Engineer: The binder covers a glutamate-rich helical surface and a neighbouring loop on a Crp/Fnr family transcriptional regulator from Acidithiobacillaceae.

The target sequence is: MNSRERHFLRVLRKLGSAEQEQVLAFADFLKSRQQPEPAVAPQEPKMLPARDGETVVGAIKRLRESYAMLDAKAMLNDTSNLMSRHVVGGEAAESVIMELEKMFERHYQRYCGAPEDA

The starting antibody Fv is: VH: EVQLVESGGGLVKPGGSLKLSCAASGFTVSKYAMSWVRQTPEKRLEWVAMIMRVGARTYYPDSVKGRFTISRDNAKNTLYLQMSSLRSEDTAMYYCARNNLDFAADYWGQGTLVTVSS VL: DIQMTQSPASQSASLGESVTITCLASQTVRSDLAWYQQKPGKSPQLLIYAANKLADGVPSRFSGSGSGTKFSFKISSLQAEDFVSYYCQQTNKLPFTFGGGTKLEIK

Here is the predicted structure of the unmutated complex.
Amino acid sequence: MNSRERHFLRVLRKLGSAEQEQVLAFADFLKSRQQPEPAVAPQEPKMLPARDGETVVGAIKRLRESYAMLDAKAMLNDTSNLMSRHVVGGEAAESVIMELEKMFERHYQRYCGAPEDA
Amino acid sequence: EVQLVESGGGLVKPGGSLKLSCAASGFTVSKYAMSWVRQTPEKRLEWVAMIMRVGARTYYPDSVKGRFTISRDNAKNTLYLQMSSLRSEDTAMYYCARNNLDFAADYWGQGTLVTVSS
Amino acid sequence: DIQMTQSPASQSASLGESVTITCLASQTVRSDLAWYQQKPGKSPQLLIYAANKLADGVPSRFSGSGSGTKFSFKISSLQAEDFVSYYCQQTNKLPFTFGGGTKLEIK
């Protein structure tokens, strides 16, 4: 217990019961006002229109720009796996792009603090 | 309360065109992927269009690709389906639907009937 | 396209019984499978998504299971309002295909 705390207790002990309650209520009020800095609202995705004939590479670039708040390095394995399904596995670009959009939106929901699963 | 109300259905001759509308309330259309799903007279369900939230990329099955165009008007909170070169097999109840993150349709309108007949 | 083979096409059951409906996918759809209920004259309603997740407001007597190519939907303790039609849908790969449906009828 430091000297400031000792001084506070000395003063508090000299107060009547009603005044002690008022001091405690005011302390509780000040404590409740110690809010963390206002939570910054999650950054919204930038709405970039998809182009006609968009490629898988083009979609990845667009989605990274739209979801610039997400860490691209943390998503690298997922984007590489989806690219590989197109390039090596022969999946249609349209199907892979749809899965890319789903994956980015799921990562965005985690960024916002949404529950992942029940 | 989430609500989707379709309109614009009717009787049209083969080769004709029709534009369906879906007025959304209780949520912002541009914050969700949105779909059109149709139900044939034989009660088969068929997904026919989707528009993504970010990028507004559109997706279609081969059966309607090139003939149907999904779009949205964010200022009016409204989804559209422009249908052209209509065929008798396009006869169905057309539903507007909102997609969740797993692309399941979590809210549906009541539908609008399109009949393509000579 | 991924074909969804839903069985049975129709099923009779009594109040209070349990029933199981099956969907088989022609390719893996991982866990991207939804189940819908459709009452006569009404639009479909989501019951289950992601194979086993209950949609908001859906009673716990409904459940889903499976992954890959085989999926099951179960209704425990059938209520009168459950004797309607049910559809599965895969949402893994375009186009998002539906099963052929199951009509559940009261004995």

Analyst: The structures and binding effects are computed, so they are plausible estimates rather than measurements. H: and L: mark the binder's heavy and light chains, each numbered sequentially, and target residues have no prefix.

Engineer: What do L:K93→D and L:L94→I do in CDR-L3?

Analyst: Predicted binding is essentially unchanged. The aspartate removes a positive charge near R85 and hydrogen-bonds to S95, but isoleucine loses leucine's contact with M98, and H:R53 leaves E44 and P45. These effects may cancel. The starting design remains the parent sequence, on which variants are built.

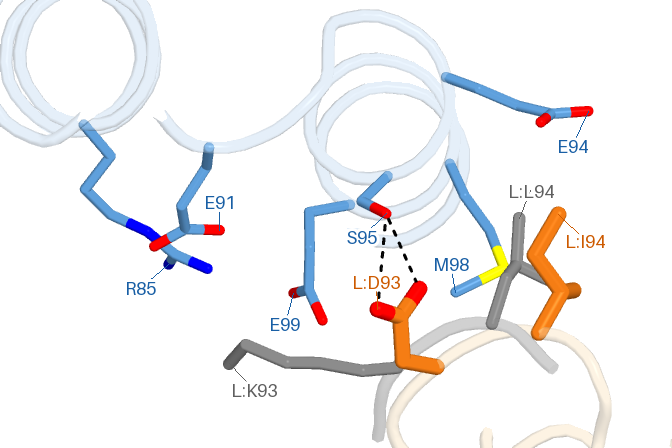
L:K93→D and L:L94→I near R85, S95 and M98, with old side chains gray, new ones orange and target residues blue. Only one of the repeated predictions is pictured each time, with dashes for its possible hydrogen bonds; the text goes by what most predictions agree on, which may be fewer bonds.

Engineer: What about H:Y59→R in CDR-H2, with L:L94→F?

Analyst: Predicted binding is greatly reduced. Arginine forms a salt bridge with E94 but gives up tyrosine's packing against M98 and hydrogen bond to E101. Phenylalanine keeps leucine's partners, which casts suspicion on the arginine, though neither mutation is isolated.

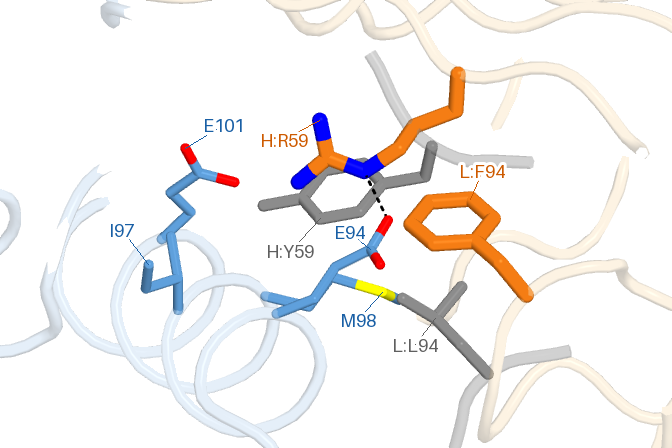
H:Y59→R and L:L94→F beside E94, M98 and E101.

Engineer: And H:R57→L with H:Y59→L, both in CDR-H2?

Analyst: The pair is predicted to boost binding and joins the parent sequence. H:L57 still lies against A50 and I97, without arginine's salt bridge to E54. H:L59 keeps E94 and M98, without tyrosine's bond to E101. Meanwhile H:M52 reaches M98, and the backbones of H:R53 and H:V54 hydrogen-bond to E101. The smaller side chains may let the loop settle closer.

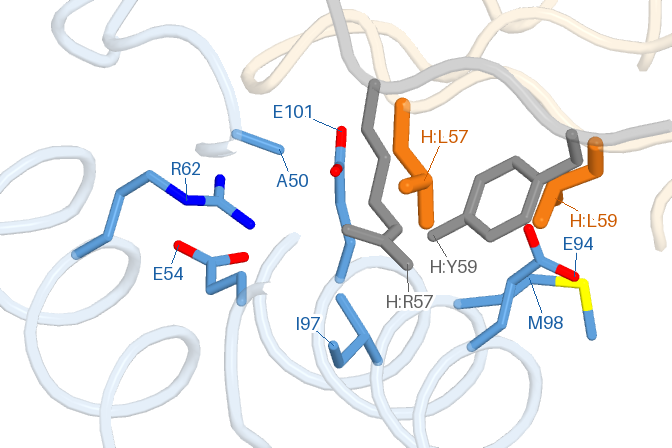
H:R57→L and H:Y59→L with A50, E54, E94, M98 and E101.

Engineer: What does the reversal H:L59→Y do alone?

Analyst: It is predicted to diminish binding sharply. Tyrosine touches E94 but misses M98, H:M50 also loses M98, and the backbone bonds to E101 disappear. Leucine therefore matters in this background, perhaps because the larger ring props the loop away.

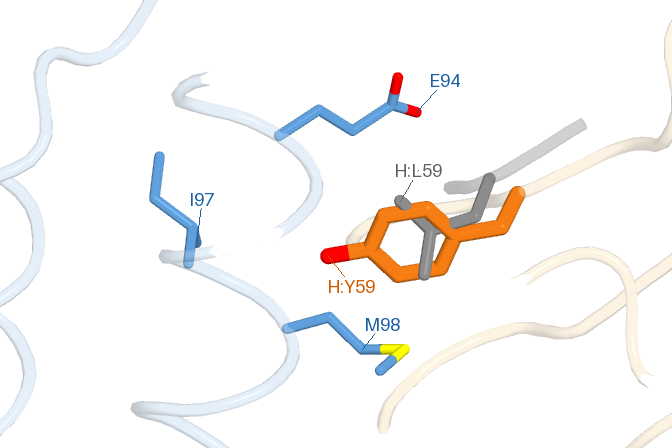
H:L59→Y beside E94, I97 and M98.

Engineer: Suppose H:L59→Y comes with H:G55→F in the same loop.

Analyst: Predicted binding is much reduced, and the variant has no reliable placement. In the parent sequence, glycine's backbone bonds to that of A50. A ring could crowd this turn, but the tyrosine is already costly alone.

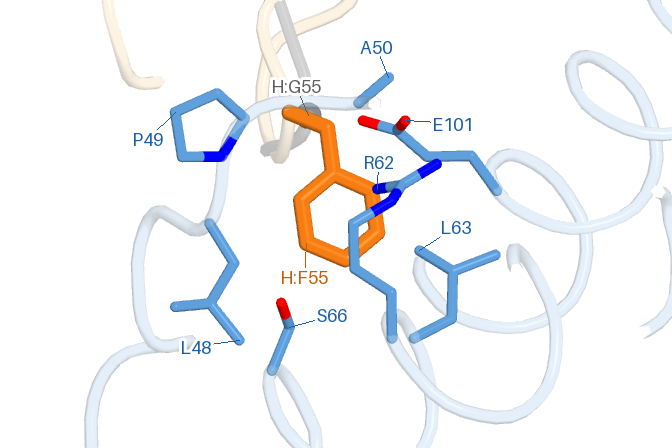
H:G55→F near A50, R62 and E101, with the variant laid onto the earlier pose.

Engineer: How do H:F27→Y and H:Y32→E fare in CDR-H1?

Analyst: They are predicted to diminish binding severely. Beforehand, H:F27 grazes A118 and H:Y32 hydrogen-bonds to the backbone of D117. Glutamate might be repelled by that aspartate, but the new arrangement is too uncertain to tell.

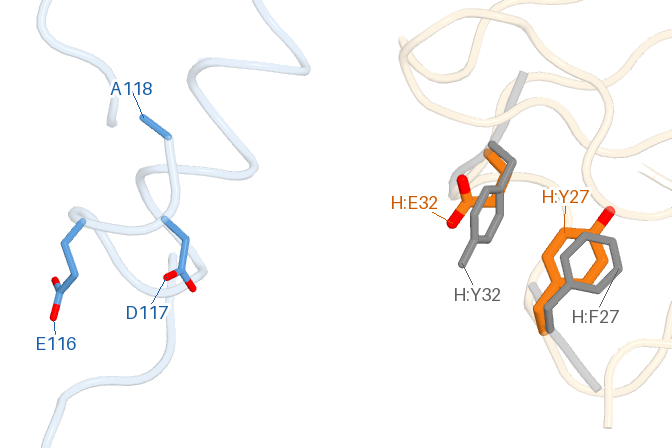
H:F27→Y and H:Y32→E near E116, D117 and A118.

Engineer: What happens with H:R98→L at the base of CDR-H3?

Analyst: Predicted binding is greatly reduced. Neither side chain holds a steady target contact, yet the binder shifts: H:M50 and H:M52 leave M98, and H:R53 loses E44. The arginine may support the loop's shape from within the antibody.

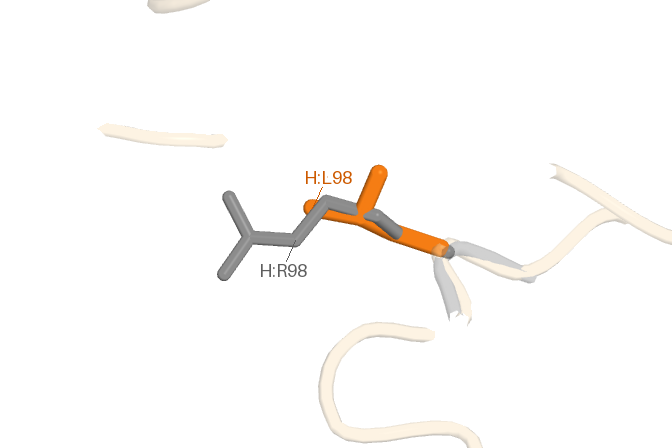
H:R98→L, with the old binder laid onto the new pose.

Engineer: And H:V54→W in CDR-H2?

Analyst: This mutation is predicted to diminish binding strongly. Valine fits against P45, Y67 and E101, with its backbone bonded to E101. Tryptophan reaches only M47, and neighbouring H:R53 loses E44, P45 and E101. Although H:D102 gains a salt bridge with K102, the site seems too tight for an indole.

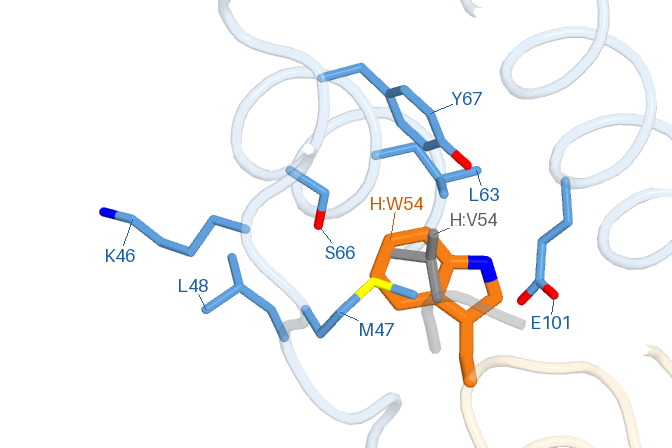
H:V54→W among M47, Y67 and E101.

Engineer: What about H:M52→N in CDR-H2 with L:N92→R in CDR-L3?

Analyst: Predicted binding is sharply reduced, with no dependable pose. H:M52 normally rests on M98 and E101, while L:N92 only brushes E99. A short polar replacement for methionine plausibly sacrifices hydrophobic packing, though the arginine could contribute.

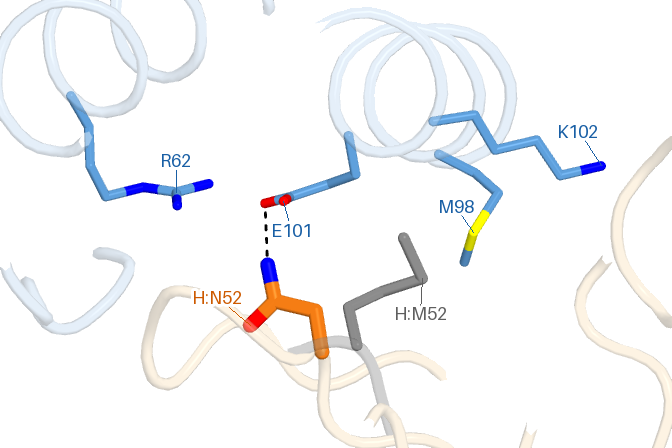
H:M52→N near M98, E101 and K102.

Engineer: Take H:L101→D in CDR-H3 and L:D32→E in CDR-L1.

Analyst: Together they are predicted to diminish binding greatly, leaving the docking uncertain. The leucine lies along E105 and R106, and L:D32 pairs with K102. A new acid may repel E105, and a longer one may misplace the K102 salt bridge, but their effects cannot be separated.

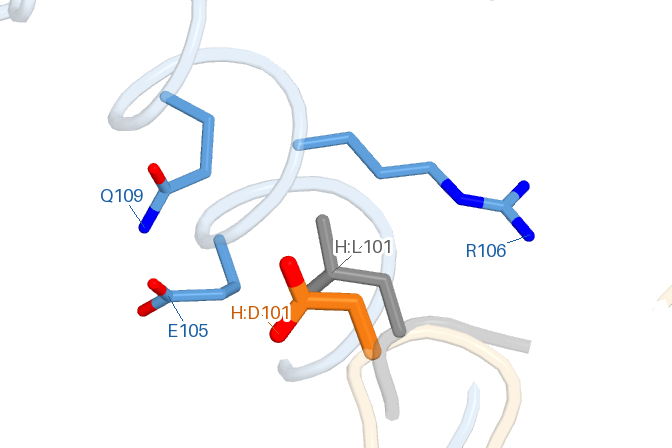
H:L101→D beside E105, R106 and Q109.

Engineer: How does CDR-H2 respond to H:V54→T with H:L57→F?

Analyst: Predicted binding is heavily reduced, and no trustworthy complex emerges. Threonine puts a hydroxyl where valine meets P45 and Y67, while phenylalanine adds bulk where leucine meets A50 and I97. Either could spoil the fit.

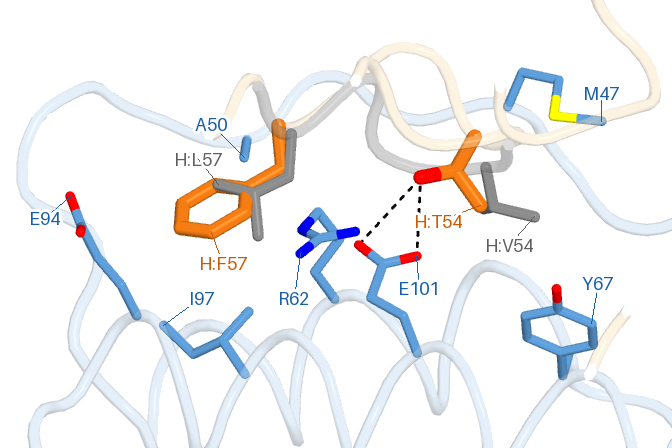
H:V54→T and H:L57→F with A50, Y67, I97 and E101.

Engineer: And to H:R53→K with H:L59→I?

Analyst: That variant is predicted to diminish binding substantially. Lysine keeps the E105 salt bridge and backbone bond to E101, but lacks arginine's contacts with E44 and P45. Isoleucine, branching nearer the backbone, keeps E94 and loses M98. Shape appears to matter beyond charge or hydrophobicity, at one position or both.

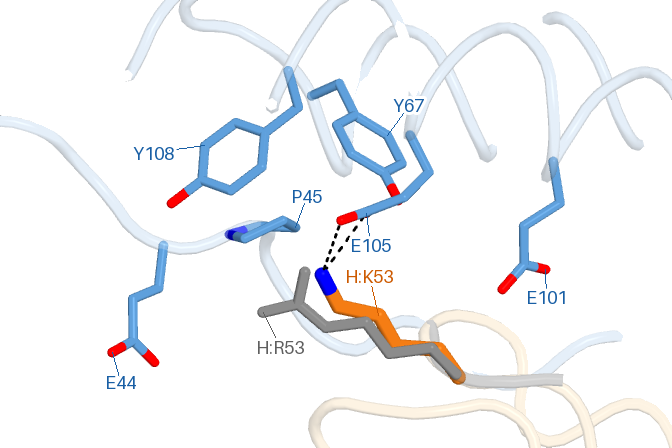
H:R53→K near E44, P45, E101 and E105.

Engineer: What if H:L59→Y is paired with H:L101→Q?

Analyst: Predicted binding is greatly reduced. In a shifted pose, tyrosine touches M98 but not E94, and H:M50 and H:M52 come off M98. Glutamine merely skims R106 and Q109, whereas leucine rests against E105 and R106. Given tyrosine's cost alone, glutamine's share is unclear.

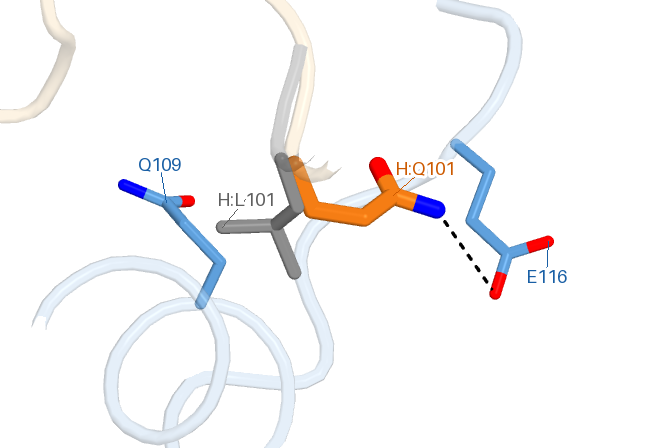
H:L101→Q near Q109 and E116, with the old binder laid onto the new pose.

Engineer: What does H:G55→S do in CDR-H2?

Analyst: Predicted binding is improved. Serine preserves the backbone bond with A50 and hydrogen-bonds to E101 through both its backbone and its hydroxyl. That apparently outweighs H:R53 losing its bond to E101 and H:D102 approaching the like-charged D117. A small donor suits this carboxylate, and H:S55 joins the leucines in the parent sequence.

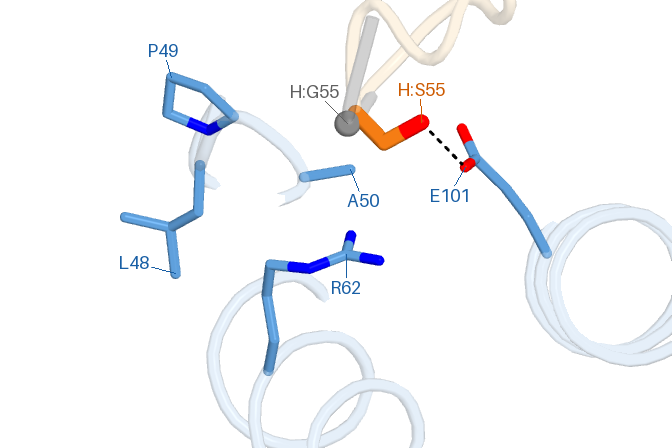
H:G55→S beside A50, R62 and E101.

Engineer: With serine in place, how does H:L59→Y fare?

Analyst: It is predicted to diminish binding. Tyrosine again keeps only E94, and H:M50 again loses M98. Moving H:D102 away from D117 does not appear to compensate, so leucine stays.

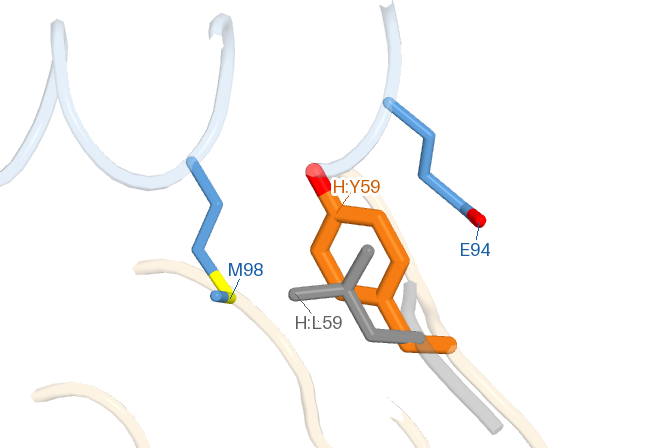
H:L59→Y beside E94 and M98.

Engineer: And H:R53→E in that loop?

Analyst: Predicted binding is severely reduced, without a credible placement. Arginine bridges to E44 and E105, so reversing its charge probably turns attraction into repulsion from both sides.

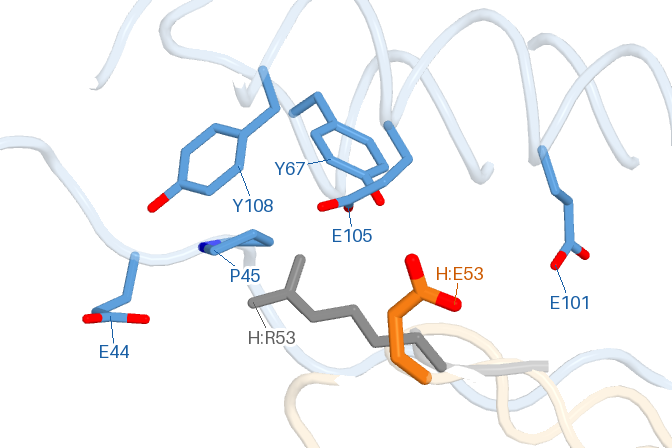
H:R53→E near E44, P45 and E105.

Engineer: What about H:K31→F in CDR-H1?

Analyst: Predicted binding is reduced. Lysine lightly touches E44, phenylalanine finds no lasting partner, and H:R53 loses E44 and P45. Positive charge may help here, but the contacts explain this only partly, since the L:K93→D and L:L94→I variant tolerates the same H:R53 losses.

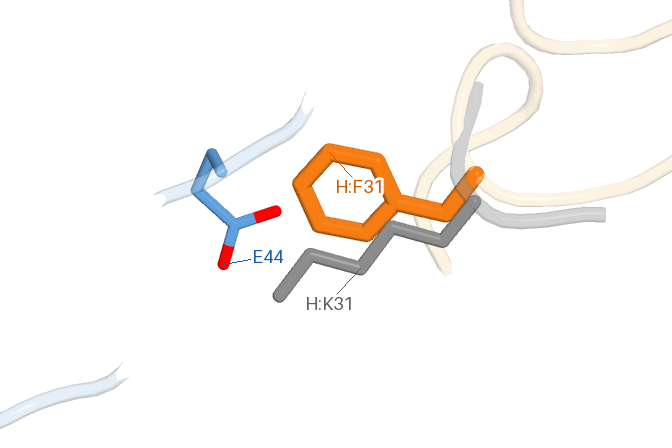
H:K31→F near E44.

Engineer: Which design comes out best overall?

Analyst: The one carrying H:G55→S, H:R57→L and H:Y59→L, with improved predicted binding over the start and a confidently modelled interface.

Its sequence is: VH: EVQLVESGGGLVKPGGSLKLSCAASGFTVSKYAMSWVRQTPEKRLEWVAMIMRVSALTLYPDSVKGRFTISRDNAKNTLYLQMSSLRSEDTAMYYCARNNLDFAADYWGQGTLVTVSS VL: DIQMTQSPASQSASLGESVTITCLASQTVRSDLAWYQQKPGKSPQLLIYAANKLADGVPSRFSGSGSGTKFSFKISSLQAEDFVSYYCQQTNKLPFTFGGGTKLEIK

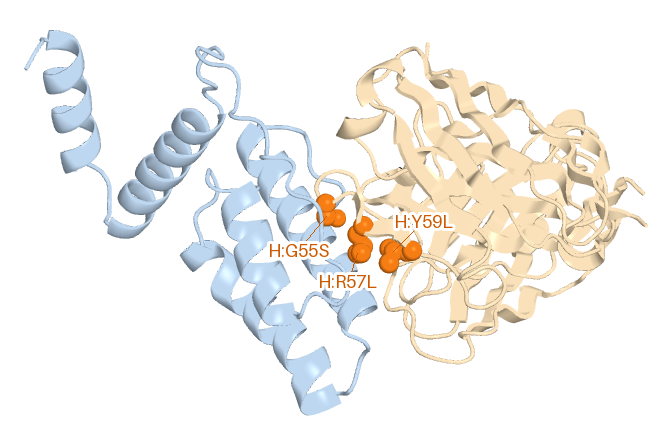
The final complex, with target pale blue, binder pale orange and side chains that differ from the start as orange spheres.

Engineer: So what does this target want from a binder?

Analyst: The predictions favor a closely fitting CDR-H2 that covers M98 and offers hydrogen bonds to E101. Around M98 they favor hydrophobic side chains: H:L59 has the clearest support, alongside contacts from H:M50, H:M52, H:F103, L:L94 and L:F96. E101 suits the small hydroxyl of H:S55 and nearby backbone donors. Compact H:V54 fits against P45 and Y67, H:L57 lies on A50, and H:R53 supplies a long positive side chain between E44 and E105. Farther out, H:L101 packs along E105, while H:K65, H:D102 and L:D32 pair with E94, R106 and K102 respectively.

They disfavor tryptophan at H:54, tyrosine at H:59 alongside H:L57, and negative charge at H:53. They also favor keeping H:K31 and H:R98, whose hydrophobic replacements reduce predicted binding even though those positions have little or no direct contact with the target.